The target is adenosylmethionine decarboxylase from the Bacteroidota/Chlorobiota group.

Target sequence: MMNKYSLIFEMCHCKKHNLYDNQLVEKLFTDMLKSSGFTVITTMKHDFEPQGLTFVAILSESHALVHSYPEENRLSIDIYTCSDPDKLENFIELATHEFEPEKYFFKVLDRNRLVDE

Starting nanobody, numbered sequentially along the chain: QVQLVESGGGSVQAGGSLRLSCAASGQTSSVKAYGWFRQAPGKEREGVAALRVLLELTYYADSVKGRFTVSLDNAKNTVYLQMNSLKPEDTALYYCAATLKIIRNVLKVGDMSYWGQGTQVTVSA

Predicted structure:
Amino acid sequence: MMNKYSLIFEMCHCKKHNLYDNQLVEKLFTDMLKSSGFTVITTMKHDFEPQGLTFVAILSESHALVHSYPEENRLSIDIYTCSDPDKLENFIELATHEFEPEKYFFKVLDRNRLVDE
Amino acid sequence: QVQLVESGGGSVQAGGSLRLSCAASGQTSSVKAYGWFRQAPGKEREGVAALRVLLELTYYADSVKGRFTVSLDNAKNTVYLQMNSLKPEDTALYYCAATLKIIRNVLKVGDMSYWGQGTQVTVSA
């Protein structure tokens, strides 16, 4: 049975990094994906006015995306992967260390179990 | 350092149920995964059931899927293995194990760092 995991991940009131800098957010997000064990194939983005970013990475294992809300110091992240779930745990640890959110929430869904249940 | 103490083993007839407990102490806030492993006489130790603490994901060997359930009471630092519909083939010494590392395969014996002493489960026909 192939793995199918979805991560929903919110980091709120991040204490590090200028989230108004979309290029910085793109770089950090991409670097964290790679350091977590994901292979990034290609990326797409949209810069919002007056601020904010939607950045999407196509992974060899599926996809990841981030929405930035700089006015709230907030990042909303979705990762879908067919890879091993340790990469998701690595990503959560790297991201919380990198951005130092005052609080964060996540949920990991095993999509195979949702169908079988 | 993590210390693990199993309990709840015993003898039961086929079709019966047992619940194993594993009390963890020490650096339990650093544990990334807990696992249940078993070793039957003349066999190598094998993974039975495991969970990832942070992600709350559970894993089972094919031979026990649908019959065994692993769970964690994080407040009590106690891992449980509920074993239902037991078969003579489930007879083994059952071990609790833990790791402080994020590992790819939580059912792999060689990746676990801390082990309990084991508790015997005997299932008679």
């Amino acid at each position: 049975m192939m793995n199918k995991y979805s991560l929903i991940f919110e980091m709120c009131h991040c204490k590090k990094h200028n989230l108004y800098d979309n290029q910085l957010v793109e770089k950090l997000f991409t670097d964290m994906l790679k350091s977590s064990g994901f292979t990034v194939i290609t990326t797409m983005k949209h810069d919002f006015e007056p601020q904010g970013l939607t950045f999407v990475a196509i992974l060899s294992e599926s996809h990841a995306l981030v929405h930035s809300y700089p006015e709230e110091n907030r990042l909303s992240i979705d990762i879908y992967t067919c890879s091993d779930p340790d990469k998701l745990e690595n990503f959560i640890e790297l991201a919380t260390h990198e951005f130092e959110p005052e609080k964060y929430f996540f949920k990991v869904l095993d999509r195979n179990r949702l169908v079988d249940e | 350092q993590v210390q693990l103490v199993e309990s709840g083993g015993g003898s039961v007839q086929a079709g019966g149920s047992l619940r194993l407990s594993c009390a963890a102490s020490g650096q339990t806030s650093s544990v990334k995964a807990y696992g249940w492993f078993r070793q039957a006489p003349g066999k190598e130790r094998e993974g039975v059931a495991a969970l990832r603490v942070l992600l709350e994901l559970t894993y089972y060997a094919d031979s026990v899927k649908g019959r065994f359930t692993v769970s964690l009471d994080n407040a009590k630092n106690t891992v449980y293995l509920q074993m239902n519909s037991l078969k003579p083939e489930d007879t083994a010494l059952y071990y609790c194990a833990a790791t402080l590392k994020i590992i790819r395969n939580v059912l792999k014996v060689g990746d676990m760092s801390y082990w309990g002493q084991g508790t015997q489960v005997t299932v008679s026909a």

All structures and outcomes here are computed predictions about the binding interface, not measurements.

Would a design with L57F and R104Y be a stronger or a weaker candidate for binding the target? Far weaker, the prediction says. In the starting binder, L57 in CDR2 rests against target Y5, P85 and V108, while R104 in CDR3 forms a salt bridge with target D84. With aromatic rings at both positions, the binder cannot be placed reliably, and neither swap can be singled out.

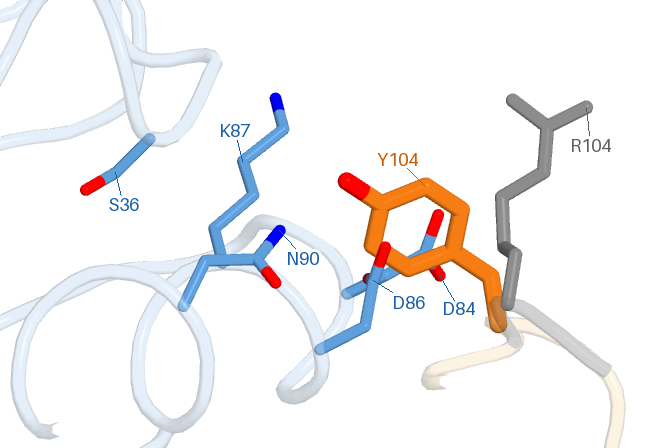
R104Y overlaid on the earlier pose, with the old side chain gray, the new one orange and target residues, including D84 and D86, blue. Dashes in these pictures mark polar contacts in a single prediction; the text counts only contacts that most of the models share.

True or false: L54F with S113G changes binding very little. False; predicted binding deteriorates sharply. Binder L54 lies against target E89 and F106, whereas binder S113 has no lasting contact. A rigid ring may fit poorly at 54, or glycine may loosen CDR3, but the modelled complex is too uncertain to tell.

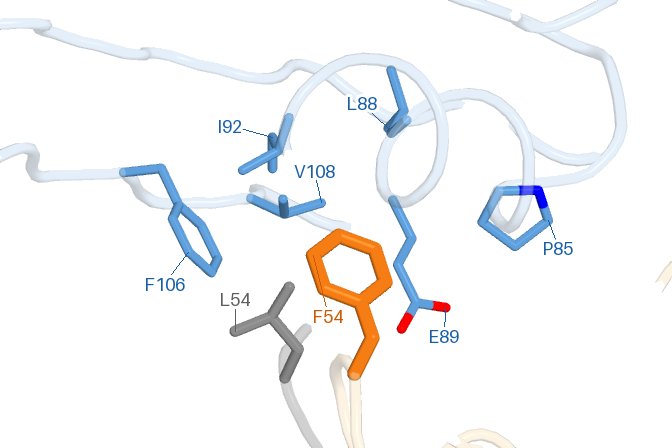
L54F among target residues including E89, I92 and F106.

Does V53P push the binder's affinity up or down? Far down, as computed. Binder V53 makes no consistent contact, yet the proline design has no dependable placement. Proline restricts the backbone and removes its amide hydrogen, so it may distort the loop that presents binder R52, L54 and L55 to the target.

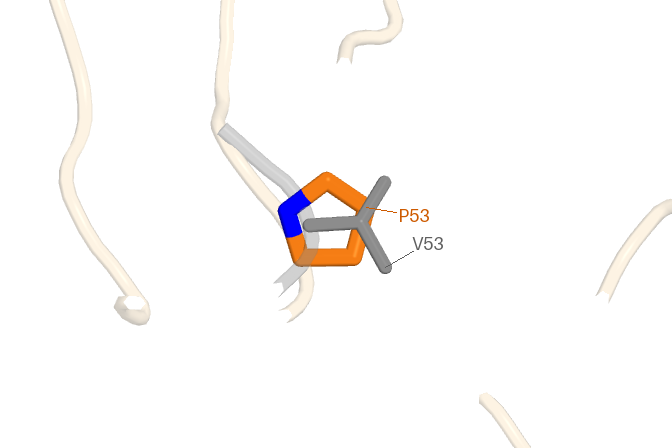
V53P, with no target residue near enough to draw.

Would R104S make a stronger or a weaker candidate? Stronger, by prediction, and it becomes the incumbent, the design to beat. Serine gives up arginine's salt bridge with target D84 but still touches that residue. The contacts alone do not explain the gain; perhaps a small polar side chain is easier to accommodate here.

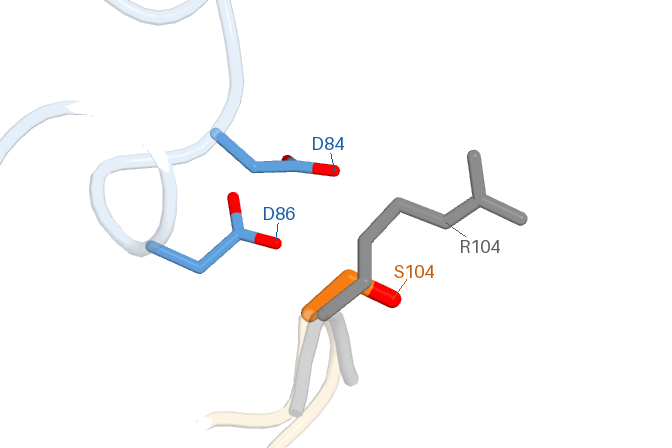
R104S beside target D84 and D86.

True or false: compared with the incumbent, L57S with S104A makes little difference. False; modelled binding is much worse, and the binder's position becomes uncertain. Serine is probably too small and polar to replace leucine against target Y5, P85 and V108. Alanine also removes a hydroxyl near target D84, so either swap could contribute.

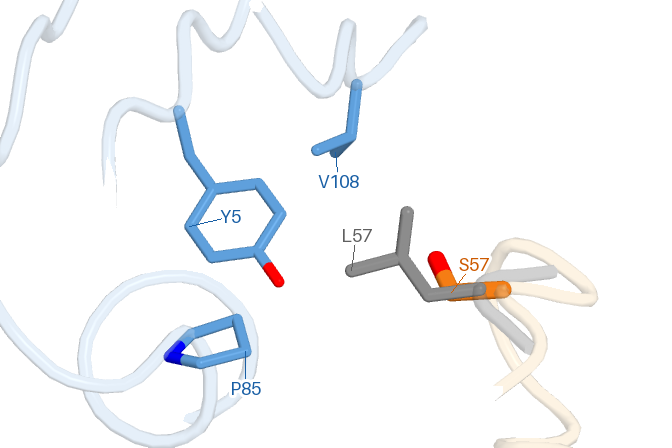
L57S overlaid on the earlier pose, near target Y5, P85 and V108.

Do L57F and S104P together move affinity up or down? Neither direction, the prediction suggests, so the incumbent stays. Phenylalanine keeps leucine's contacts with target Y5, P85 and V108, while proline only grazes target D84 and D86. Binder L55 gains contact with target F106, and binder R52 loses target P85. Since F57 is tolerated here, the first design's setback may stem from Y104 or from that particular pairing.

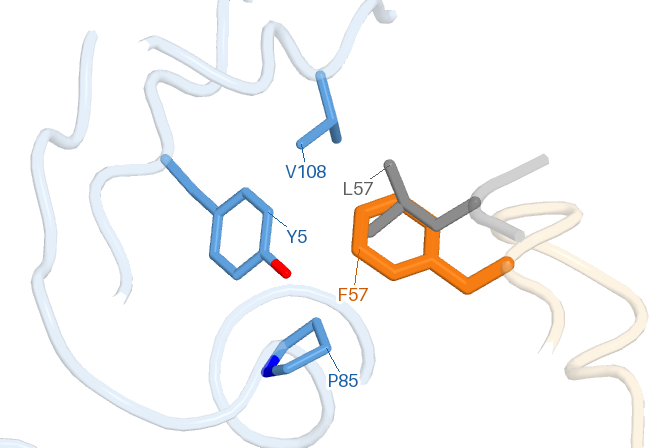
L57F with target Y5, P85 and V108.

Is a design with R52H and T58D a stronger or a weaker candidate? Much weaker, as modelled, with no trustworthy arrangement on the target. In the incumbent, R52 leans on target P85 and T58 has no stable partner. Losing a positive charge and adding a negative one may suit this acidic surface poorly, though the effects are not separated.

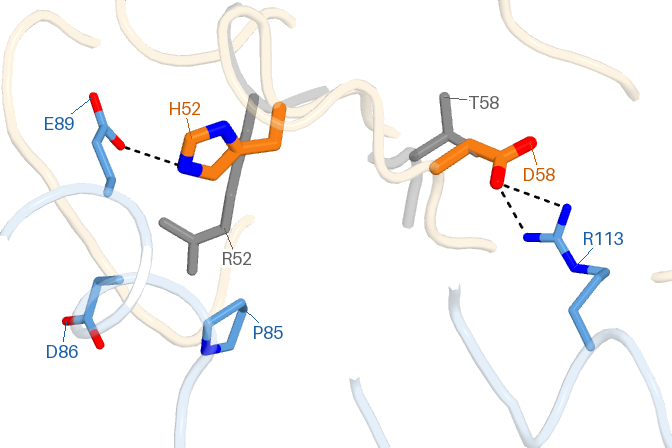
R52H and T58D with target P85, D86, E89 and R113.

True or false: R52K with I102R leaves binding much as it is. False; computed binding falls steeply, leaving no reliable new contacts to inspect. Binder I102 lies along the target helix at D86, E89 and N90. Arginine looks complementary in charge, but may sacrifice isoleucine's compact fit. Lysine at binder 52 keeps the charge yet may not reproduce arginine's contact with target P85.

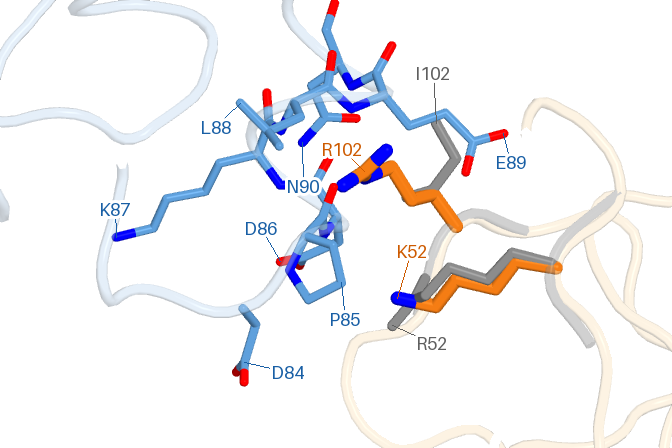
I102R and R52K overlaid on the earlier pose, near target P85, D86, E89 and N90.

Which way do Y59L and M112Y push affinity? Up, according to the prediction, and both join R104S in the incumbent. Binder 59 loses its faint contact with target Y5 and P85, and binder 112 has no persistent contact before or after. The contacts do not account for the improvement, which might come from better support of the loops.

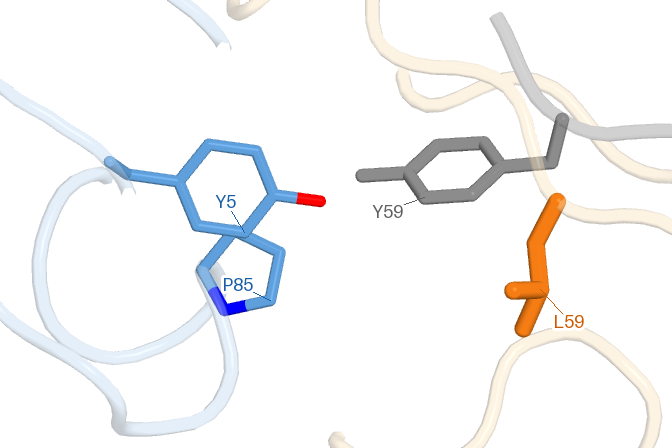
Y59L near target Y5 and P85.

Would L54N give a stronger or a weaker binder? A far weaker one is predicted, without a well-defined position on the target. Leucine touches target E89 and F106, and asparagine is similar in size but polar. Because this swap comes alone, it suggests that binder 54 needs a hydrophobic surface against the target's aromatic ring.

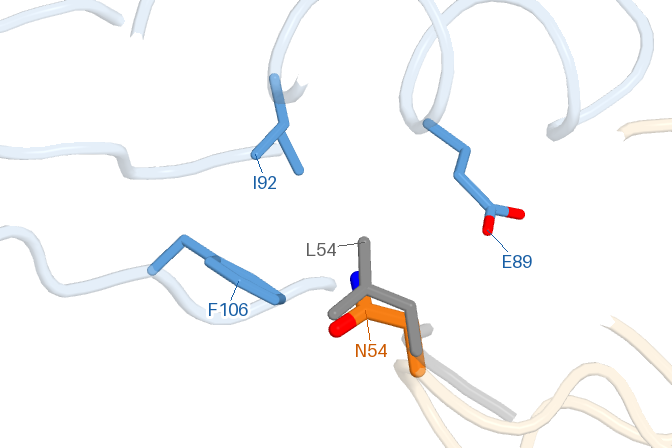
L54N overlaid on the earlier pose, near target E89, I92 and F106.

True or false: K32L with L57Y hardly alters binding. False; predicted binding worsens greatly, and the complex becomes uncertain. Leucine cannot make the salt bridge between binder K32, in CDR1, and target E93. Tyrosine brings bulk and a hydroxyl to the largely nonpolar patch of target Y5, P85 and V108. Either change could be costly.

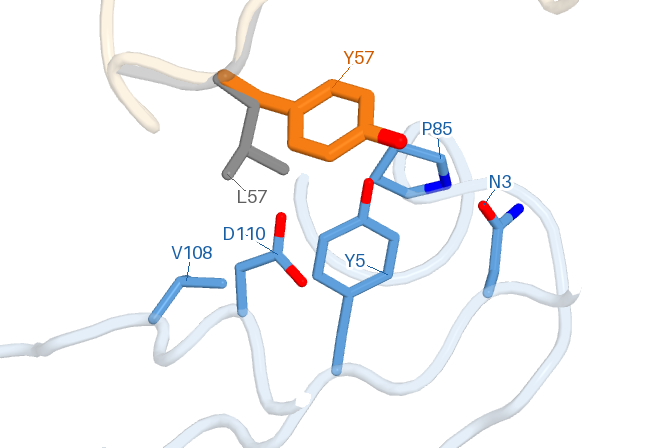
L57Y overlaid on the earlier pose, near target Y5, P85, V108 and D110.

Do K32Y and S104K raise or lower affinity? They lower it substantially in the prediction, which finds no convincing placement. The charge that pairs with target E93 is again removed, while a long lysine replaces a serine that just brushes target D84 and D86. The recurring loss points toward binder K32 mattering, though both tests include a second swap.

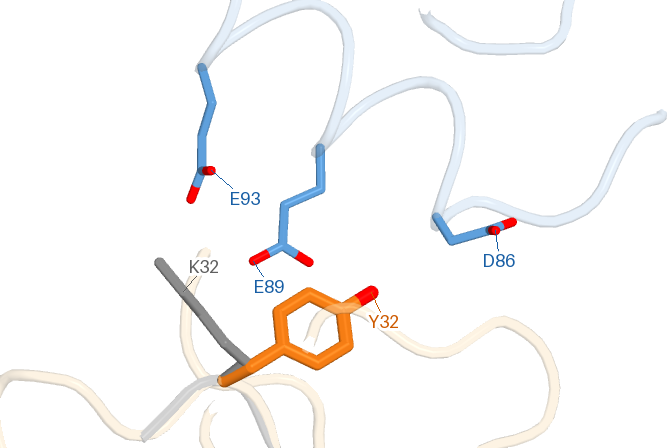
K32Y overlaid on the earlier pose, near target D86, E89 and E93.

Is the T58E design a stronger or a weaker candidate? Neither; it is computed to be equivalent and is not kept. Threonine only skims target R113, whereas glutamate forms a salt bridge with it. Meanwhile, binder I102 loses contact with target E93. That loss may offset the gain, or the new charge pair may be worth little in competition with water.

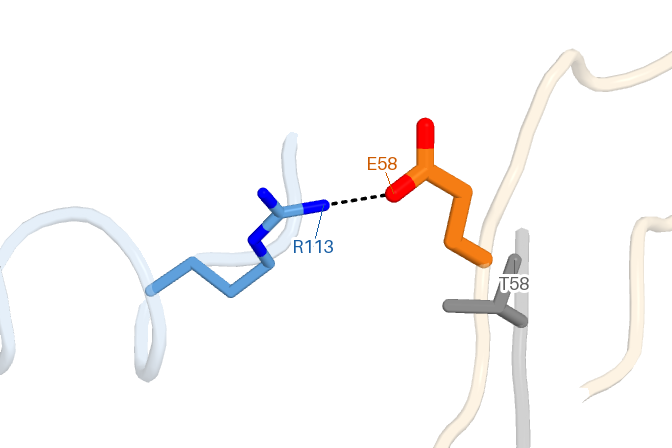
T58E beside target R113.

True or false: L54P with S104E has little effect on binding. False; modelled binding drops a long way, and no clear binding geometry emerges. Proline may bend CDR2 and give up leucine's contacts with target E89 and F106. Glutamate puts a negative charge near target D84 and D86, where repulsion is plausible.

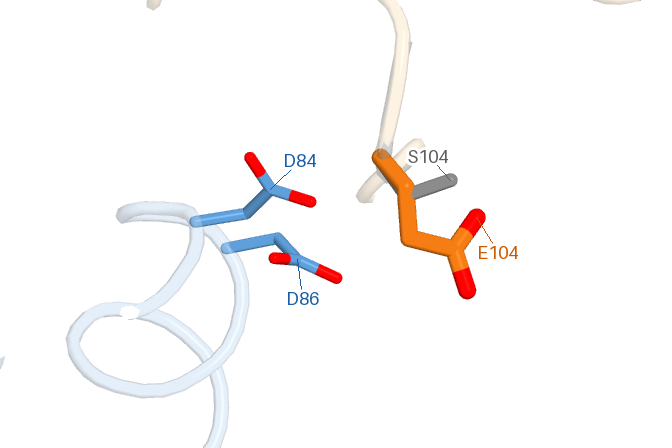
S104E overlaid on the earlier pose, near target D84 and D86.

Would you expect L54M and G110A to push affinity up or down? Up, as predicted, and both enter the incumbent. Methionine retains target E89 and F106 and also reaches I92 and E93, while binder R52 gains a salt bridge with target E89. A flexible hydrophobic chain may follow this surface better than branched leucine or rigid phenylalanine. Binder 110 has no regular contact either way, but alanine could steady CDR3, so the credit belongs to the pair.

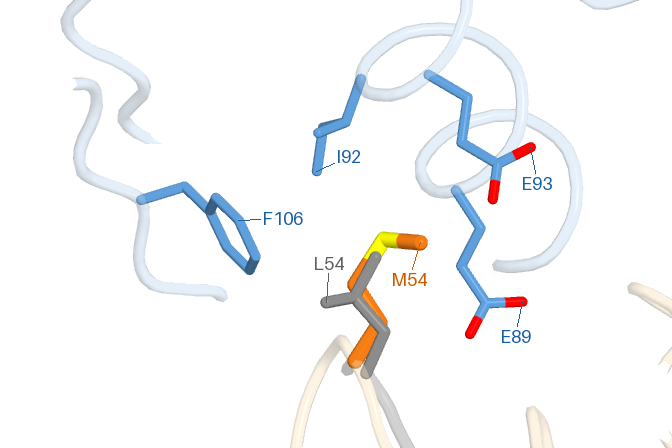
L54M with target E89, I92, E93 and F106.

Would K101R with N105K be a stronger or a weaker candidate? Neither; predicted binding is about level, and the incumbent stands. Binder 101 engages the target with neither side chain. Unlike asparagine, lysine at 105 reaches target D84 and forms a salt bridge, and binder S104 gains a hydrogen bond to the same residue.

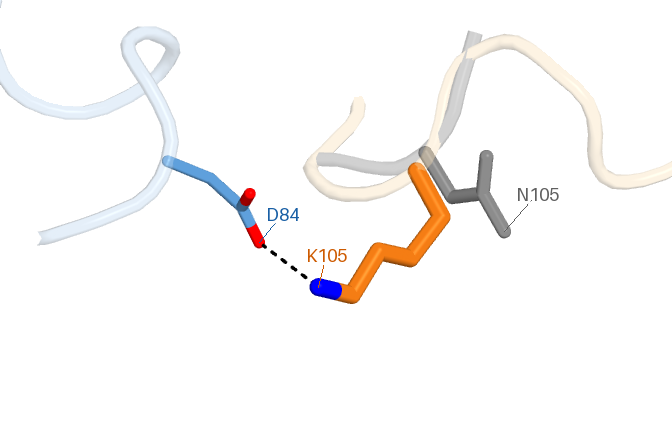
N105K beside target D84.

True or false: S104T changes binding very little. True, as computed, so serine stays. Threonine turns light contact with target D84 and D86 into closer packing and a hydrogen bond to D86. That bond may simply replace one with water, leaving little net benefit.

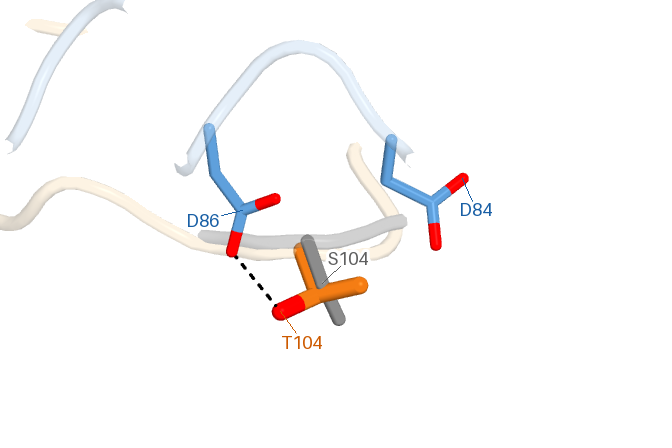
S104T with target D84 and D86.

Does N105K alone move affinity up or down? Neither direction, in the prediction, and it is not carried forward. The lysine's salt bridge to target D84 reappears, as does the hydrogen bond from binder S104. This suggests that K101R was not masking a benefit; the cost of ordering a lysine and displacing water may cancel the attraction.

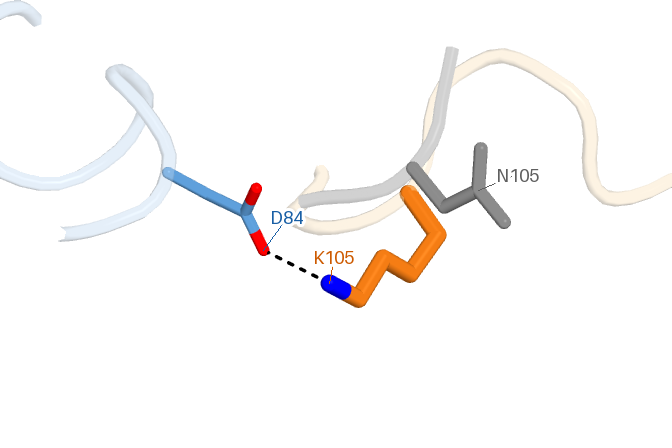
N105K and target D84.

The best design carries L54M, Y59L, R104S, G110A and M112Y. It has a confidently modelled interface and is predicted to bind far better than the start.

Final sequence: QVQLVESGGGSVQAGGSLRLSCAASGQTSSVKAYGWFRQAPGKEREGVAALRVMLELTLYADSVKGRFTVSLDNAKNTVYLQMNSLKPEDTALYYCAATLKIISNVLKVADYSYWGQGTQVTVSA

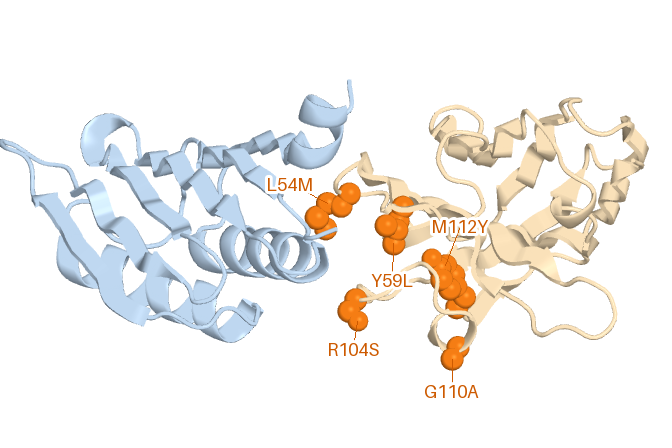
The whole final complex, with the target pale blue, the binder pale orange and side chains that differ from the start as orange spheres.

What does this target want from a binder? The predictions favor a hydrophobic CDR2 face: M54 against target E89, I92, E93 and F106, L55 against target P85, E89, F106 and V108, and L57 against target Y5, P85 and V108, where phenylalanine can also fit. In CDR3, they favor keeping I102 along the target helix from D86 to E93. Positive side chains at binder 32 and 52 pair with target E93 and E89, respectively, while binder 104 does well with a small serine or threonine. Binder L59 and Y112 help as a pair without steady contact.

The predictions argue against proline at binder 53 and polar asparagine at 54. Paired swaps cast less certain doubt on replacing K32, R52 or I102, on phenylalanine or proline at 54, on serine or tyrosine at 57, and on bulky or charged residues at 104. Extra salt bridges to target D84 or R113 bring no clear predicted gain.